# Swap by swap through a minibinder against a bacterial GIY-YIG domain-containing protein

Target, a GIY-YIG domain-containing protein (possibly one domain of it): MGKTYFVYILASRKYGALYIGVTNDLVGRVYTHREELVRGQTSRYHIHSLVYFEVFEDIDEAILREKRLKKWRRAWKIELIEQGNPEWTDLYPELAAHW

Starting binder, 66 residues: SEKRAVIKRIRKEHRQASREILAKAQAAVDRAPKGDTEEIEAEIKSLMKEASKYAQVGFLEALRNN

Computed backbone of the complex, before any changes:
Amino acid sequence: MGKTYFVYILASRKYGALYIGVTNDLVGRVYTHREELVRGQTSRYHIHSLVYFEVFEDIDEAILREKRLKKWRRAWKIELIEQGNPEWTDLYPELAAHW
Amino acid sequence: SEKRAVIKRIRKEHRQASREILAKAQAAVDRAPKGDTEEIEAEIKSLMKEASKYAQVGFLEALRNN
């Protein structure tokens, strides 16, 4: 009985601030980030668009990837996003609708 | 249950492709001296072109169709 883990990137806008995280509940984690904006939380509240994610079966692999990706240069993170999502479309609505 | 089965299959497929691509990308990063940005960026572009089928695009497409 394996679990699914995600390494994901949030953006404040196209070419904006980036946040990288890891979770076993991507829909719920992104929902929480979005709810913090709606509820007027005073810090960390402009980075909510889900622009990229990777899927893992092993939590240790996901954590290692997250740590390595955080150290990547910004230009490399942008290239990673744009290969599959050149317009930086927020992926959350489609993910949540089909999940 | 059906979505769980689809996710499990997609997870397996994406894990294999992701593992290979991530290993190649990290190896390139580890080999490049500081300041070799252009060479590493070119390698990342090439790797990400290979990976585009197995990143979130393929995952969302599979969810949409199931």

The target site spans a strand carrying Tyr52, Phe53 and Val55, a helical surface around Trp72 and Trp76, and the chain's end at His98 and Trp99. Three binder helices lie against it. The structures are models, and every verdict on binding is a prediction drawn from them, with nothing measured. Each mutant is built on and compared with the template, meaning the best design so far.

## p.Lys3Arg

Arginine at binder position 3 has a neutral predicted effect, so lysine stays. Lys3, early in helix 1, rests against target His98 and Trp99 and hydrogen-bonds to the His98 backbone. Arginine keeps the charge and a long stem, which may suffice, though its placement is uncertain.

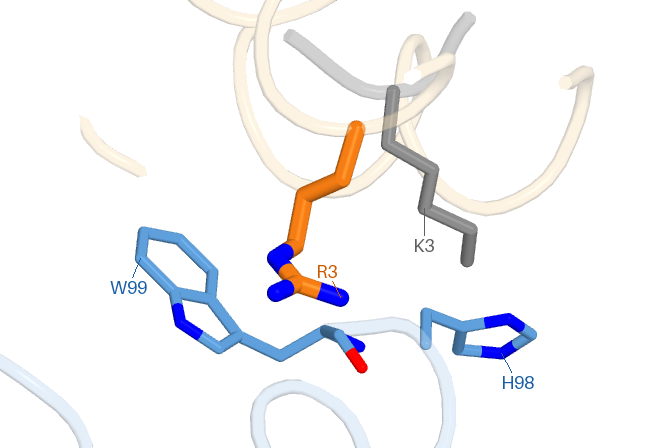
The p.Lys3Arg swap, with the old side chain in gray, the new one in orange, and target His98 and Trp99 in blue. Dashes in these pictures mark polar contacts in a single prediction; the text goes by what most predictions agree on, which may be fewer bonds.

## p.Gln26Met and p.Gln56Asn

Together these swaps have a negative predicted effect, and neither is kept. Binder Gln26 in helix 1 lies against target Arg68, while Gln56 in helix 3 meets target Tyr52, Phe53 and Leu91. Methionine gives up an amide and asparagine shortens the reach. Either could matter, and the mutant has no reliable model to consult.

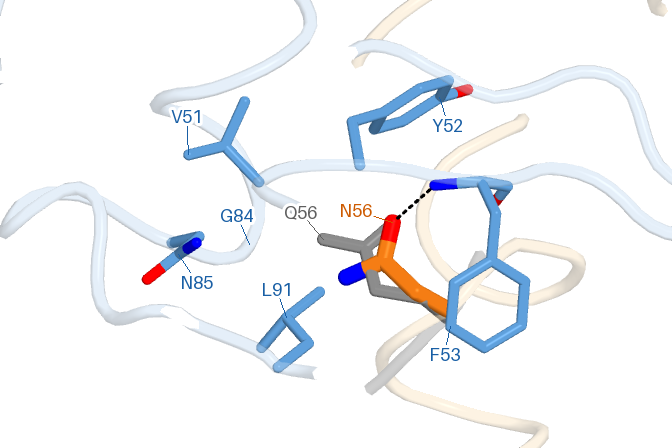
The p.Gln56Asn swap beside target Tyr52, Phe53 and Leu91.

## p.Pro33Asn

The predicted effect of asparagine at binder position 33 is neutral. Pro33, late in helix 1, has no stable target contact. Asn33 adds a hydrogen bond to target Arg73, while binder Arg11 loses its bond to the target Gly2 backbone, so the changes may cancel. The template stands.

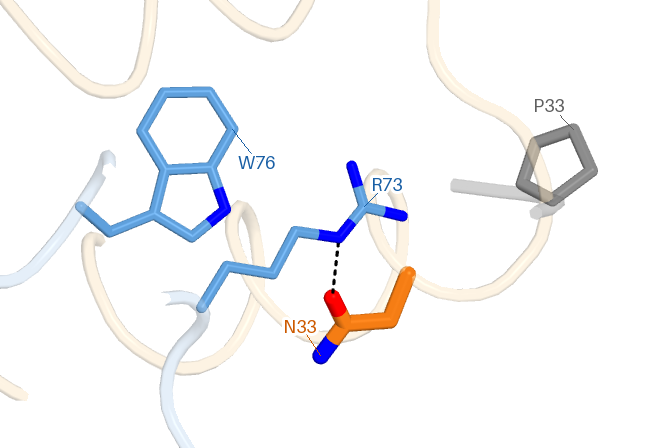
The p.Pro33Asn swap near target Arg73 and Trp76, with the old binder superimposed on the new pose.

## p.Met48Leu

Leucine at binder position 48 leaves the prediction about level, and methionine is retained. Met48 in helix 2 touches target Leu80. Another hydrophobic side chain plausibly does similar work, although the leucine cannot be placed with confidence.

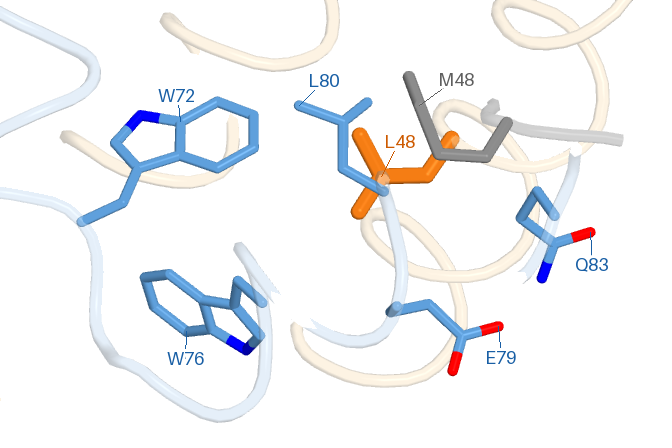
The p.Met48Leu swap among target Trp72, Trp76, Glu79, Leu80 and Gln83.

## p.Arg11Lys

This swap is also neutral in predicted effect and is not adopted. Binder Arg11 in helix 1 hydrogen-bonds to target Thr4 and the Gly2 and Lys3 backbone, contacts Phe56, and forms a salt bridge with Glu57. Lysine keeps only the Gly2 bond and packing against Glu57. Since so much disappears at no clear cost, the arginine's network may be worth less than it looks.

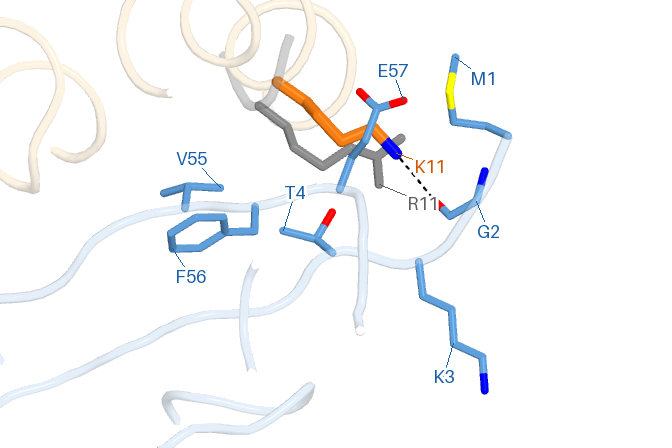
The p.Arg11Lys swap with target Gly2, Thr4, Phe56 and Glu57.

## p.Arg64His

With histidine at binder position 64, the predicted effect is negative, so arginine remains. Arg64 in helix 3 lies along target Glu94 and His98, forming a salt bridge with the glutamate. Histidine is shorter and mostly uncharged, so it probably forfeits that pairing, though its pose is unresolved.

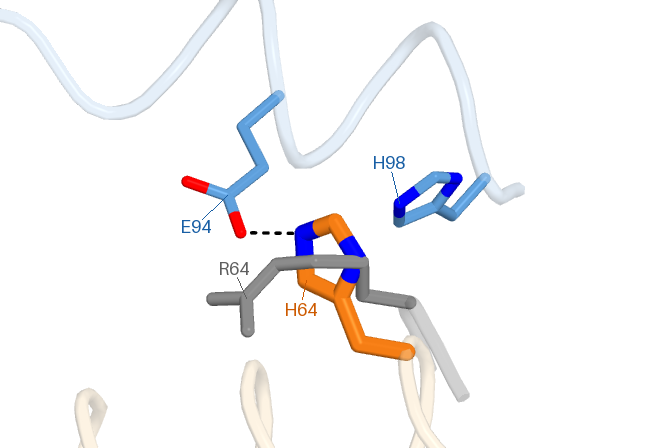
The p.Arg64His swap facing target Glu94 and His98.

## p.Ala25Leu

The predicted effect here is strongly positive, and Leu25 joins the template. At this helix 1 position, both alanine and leucine contact target Trp72. The larger side chain presumably covers more of the indole ring and shields it from water. The gain comes despite losses elsewhere, including the salt bridge from binder Arg11 to target Glu57.

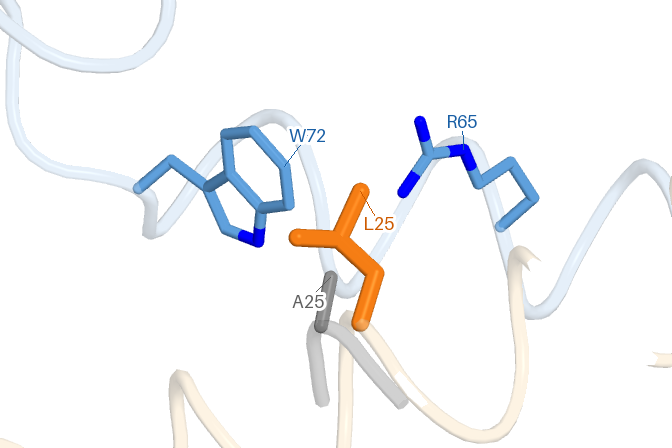
The p.Ala25Leu swap next to target Arg65 and Trp72.

## p.Phe59Asn

Asparagine at binder position 59 has a strongly negative predicted effect and is discarded. Phe59 in helix 3 sits among target Phe6, Phe53, Val55 and Trp99. The mutant's geometry is uncertain, but a small polar amide would likely leave this hydrophobic patch underfilled and find few hydrogen-bond partners.

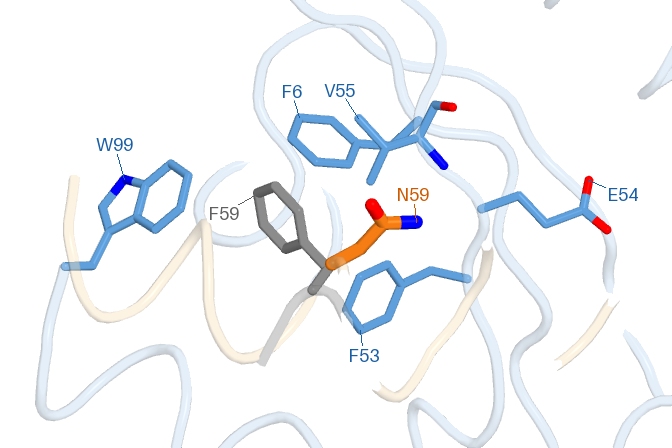
The p.Phe59Asn swap amid target Phe6, Phe53, Val55 and Trp99.

## p.Gln26Glu

For glutamate at binder position 26, the predicted effect is neutral, leaving glutamine in place. In the current template, Gln26 contacts target Arg68 and hydrogen-bonds to Trp72. Glutamate preserves these and adds salt bridges to target Arg65 and Arg68. The cost of stripping water from the charges may offset their attraction.

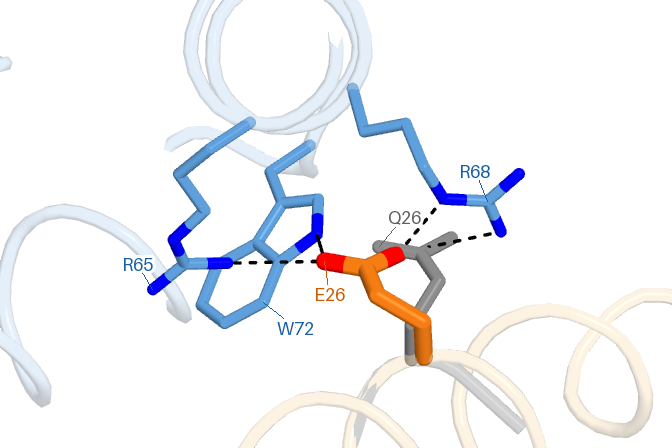
The p.Gln26Glu swap with target Arg65, Arg68 and Trp72.

## p.Ile44Phe

This mutant's predicted effect is negative, so isoleucine stays. Binder Ile44 in helix 2 leans on target Trp76, and phenylalanine reaches Trp72 as well. However, binder Glu41 loses a salt bridge to target Arg73, and binder Leu63 loses contact with target Trp99. The ring may shift how the binder sits, at a price its new contacts do not repay.

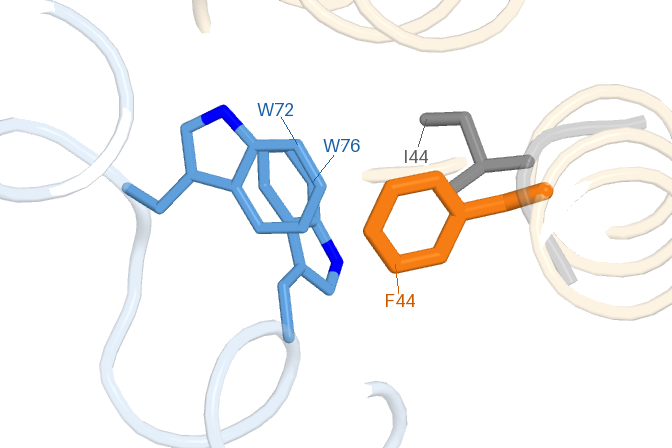
The p.Ile44Phe swap beside target Trp72 and Trp76.

## p.Gln26Trp and p.Leu60Ile

The pair's predicted effect is strongly negative, and the template is unchanged. Binder Gln26 engages target Arg68 and Trp72, while Leu60 in helix 3 contacts target Phe53, Glu94 and Leu95. Tryptophan could crowd its neighbors, and beta-branched isoleucine could fit the helix or the surface less well. No dependable structure emerges, and neither swap can be singled out.

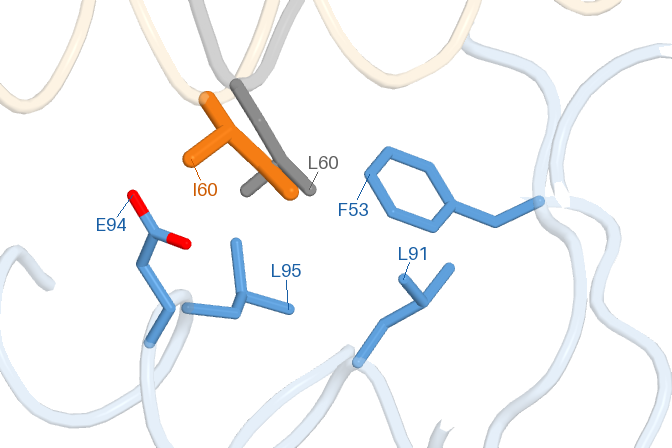
The p.Leu60Ile swap near target Phe53, Leu91, Glu94 and Leu95.

## p.Gln56Leu

Leucine at binder position 56 gives a negative predicted effect and is dropped. In this template, Gln56 supplements its packing with hydrogen bonds to the target Phe53 backbone, from both its side chain and its main chain. Leucine keeps the packing partners and adds target Gly84, but those bonds vanish. Hydrophobic contact seems a poor substitute for satisfying the strand's backbone.

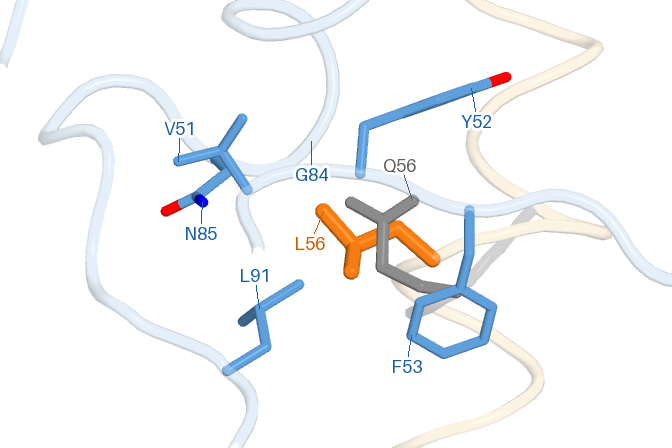
The p.Gln56Leu swap with target Tyr52, Phe53, Gly84 and Leu91.

## p.Arg11Ala and p.Pro33Asn

Combined, these have a strongly positive predicted effect, and both enter the template. Binder Arg11, by now only hydrogen-bonded to target Thr4, gives way to an alanine that nestles against target Val55. Binder Asn33 grazes target Arg73 and Trp76, where proline had no lasting contact.

Because p.Pro33Asn alone is neutral on the starting design, it is tempting to infer that a small nonpolar residue at 11 lets helix 1 sit more comfortably. Alanine is never tried alone, though, so the credit belongs to the pair.

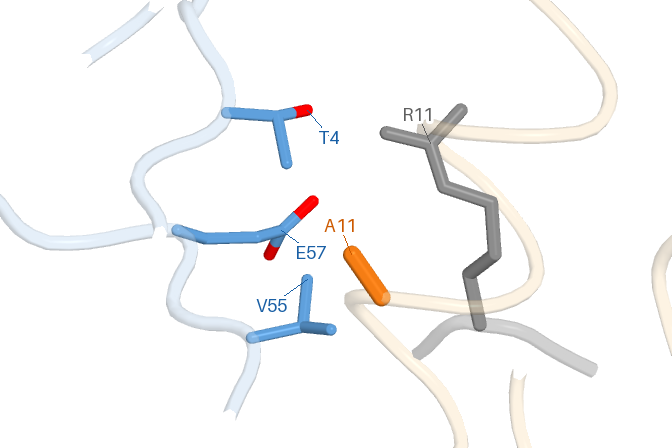
The p.Arg11Ala swap by target Thr4, Val55 and Glu57.

## p.Val29Met

Methionine at binder position 29 has essentially no predicted effect, and valine is kept. Both side chains reach from helix 1 to target Trp72 and Trp76. Valine apparently covers enough already, and a new hydrogen bond from binder Asn33 to target Arg73 brings no evident net benefit.

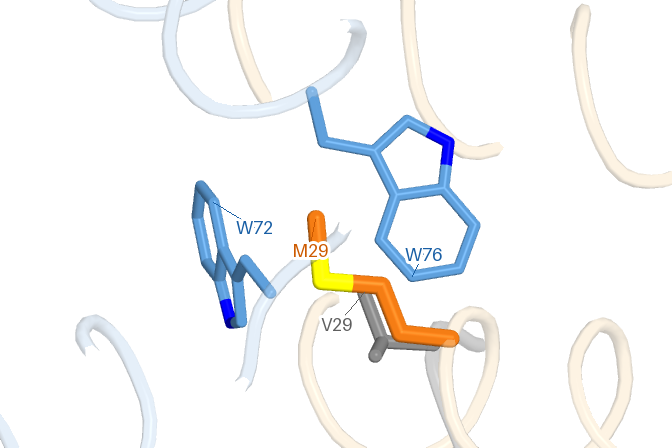
The p.Val29Met swap against target Trp72 and Trp76.

## p.Ala55Leu and p.Gln56Val

The predicted effect of this double mutant is negative, so neither swap carries forward. In the binder loop before helix 3, Leu55 keeps alanine's contact with target Tyr52 and adds Glu54. Binder Val56 retains glutamine's packing partners but loses the hydrogen bonds to target Phe53. That echoes p.Gln56Leu and is a likely cause, although Leu55 may contribute.

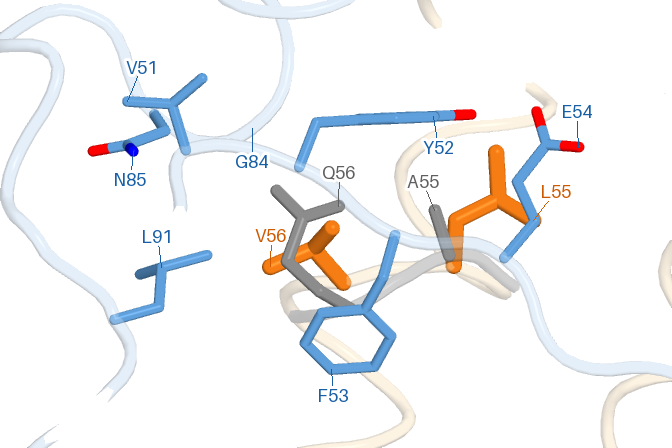
The p.Ala55Leu and p.Gln56Val swaps alongside target Tyr52, Phe53, Glu54 and Leu91.

## p.Asn33Val

Valine at binder position 33 has a positive predicted effect and is kept. Asparagine brushes target Arg73 and Trp76, while valine only skims Arg73. Farther away, binder Arg4 gains contact with target Trp99, and binder Leu60 with target Leu91. The local contacts do not explain the improvement.

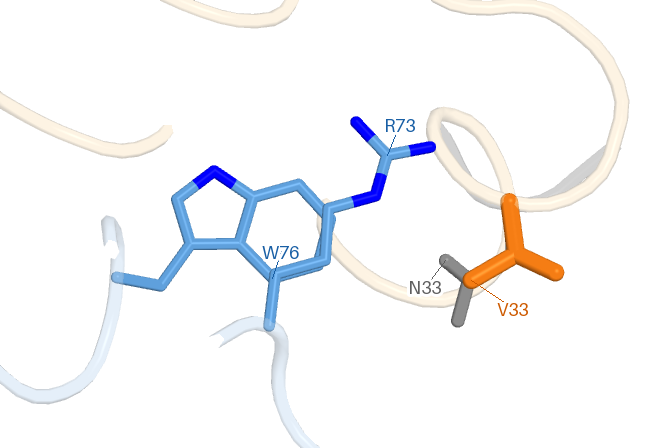
The p.Asn33Val swap near target Arg73 and Trp76.

## The resulting design and the target's preferences

The best design overall carries p.Arg11Ala, p.Ala25Leu and p.Pro33Val, whose combined predicted effect relative to the start is strongly positive.

Final sequence: SEKRAVIKRIAKEHRQASREILAKLQAAVDRAVKGDTEEIEAEIKSLMKEASKYAQVGFLEALRNN

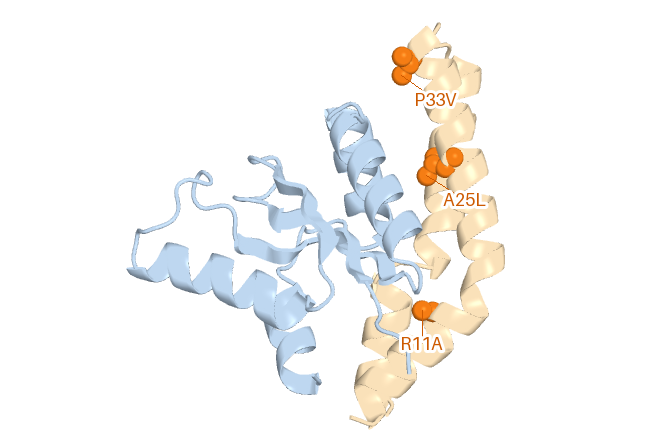
The whole final complex, with the target in pale blue, the binder in pale orange, and side chains that differ from the start as orange spheres.

The predictions favor well-fitted hydrophobic cover for target Trp72 and Trp76, supplied by binder Leu25, Val29, Ile44 and Met48. Leucine does far better than alanine at 25. Methionine at 29 and leucine at 48 are tolerated, but phenylalanine at 44 is disfavored.

Around the target strand, they favor aromatic Phe59 on the binder, accompanied by Leu60, and a Gln56 that can hydrogen-bond to the target Phe53 backbone. Every mutant replacing that glutamine fares worse, as does the one with a small polar residue at 59.

Toward the edges, the favored binder has Arg64 paired with target Glu94, a small Ala11 against target Val55, and valine at 33. Glutamine and glutamate both suit binder position 26, while the combination of Trp26 and Ile60 is one to avoid. Extra salt bridges or hydrogen bonds do not by themselves ensure better predicted binding.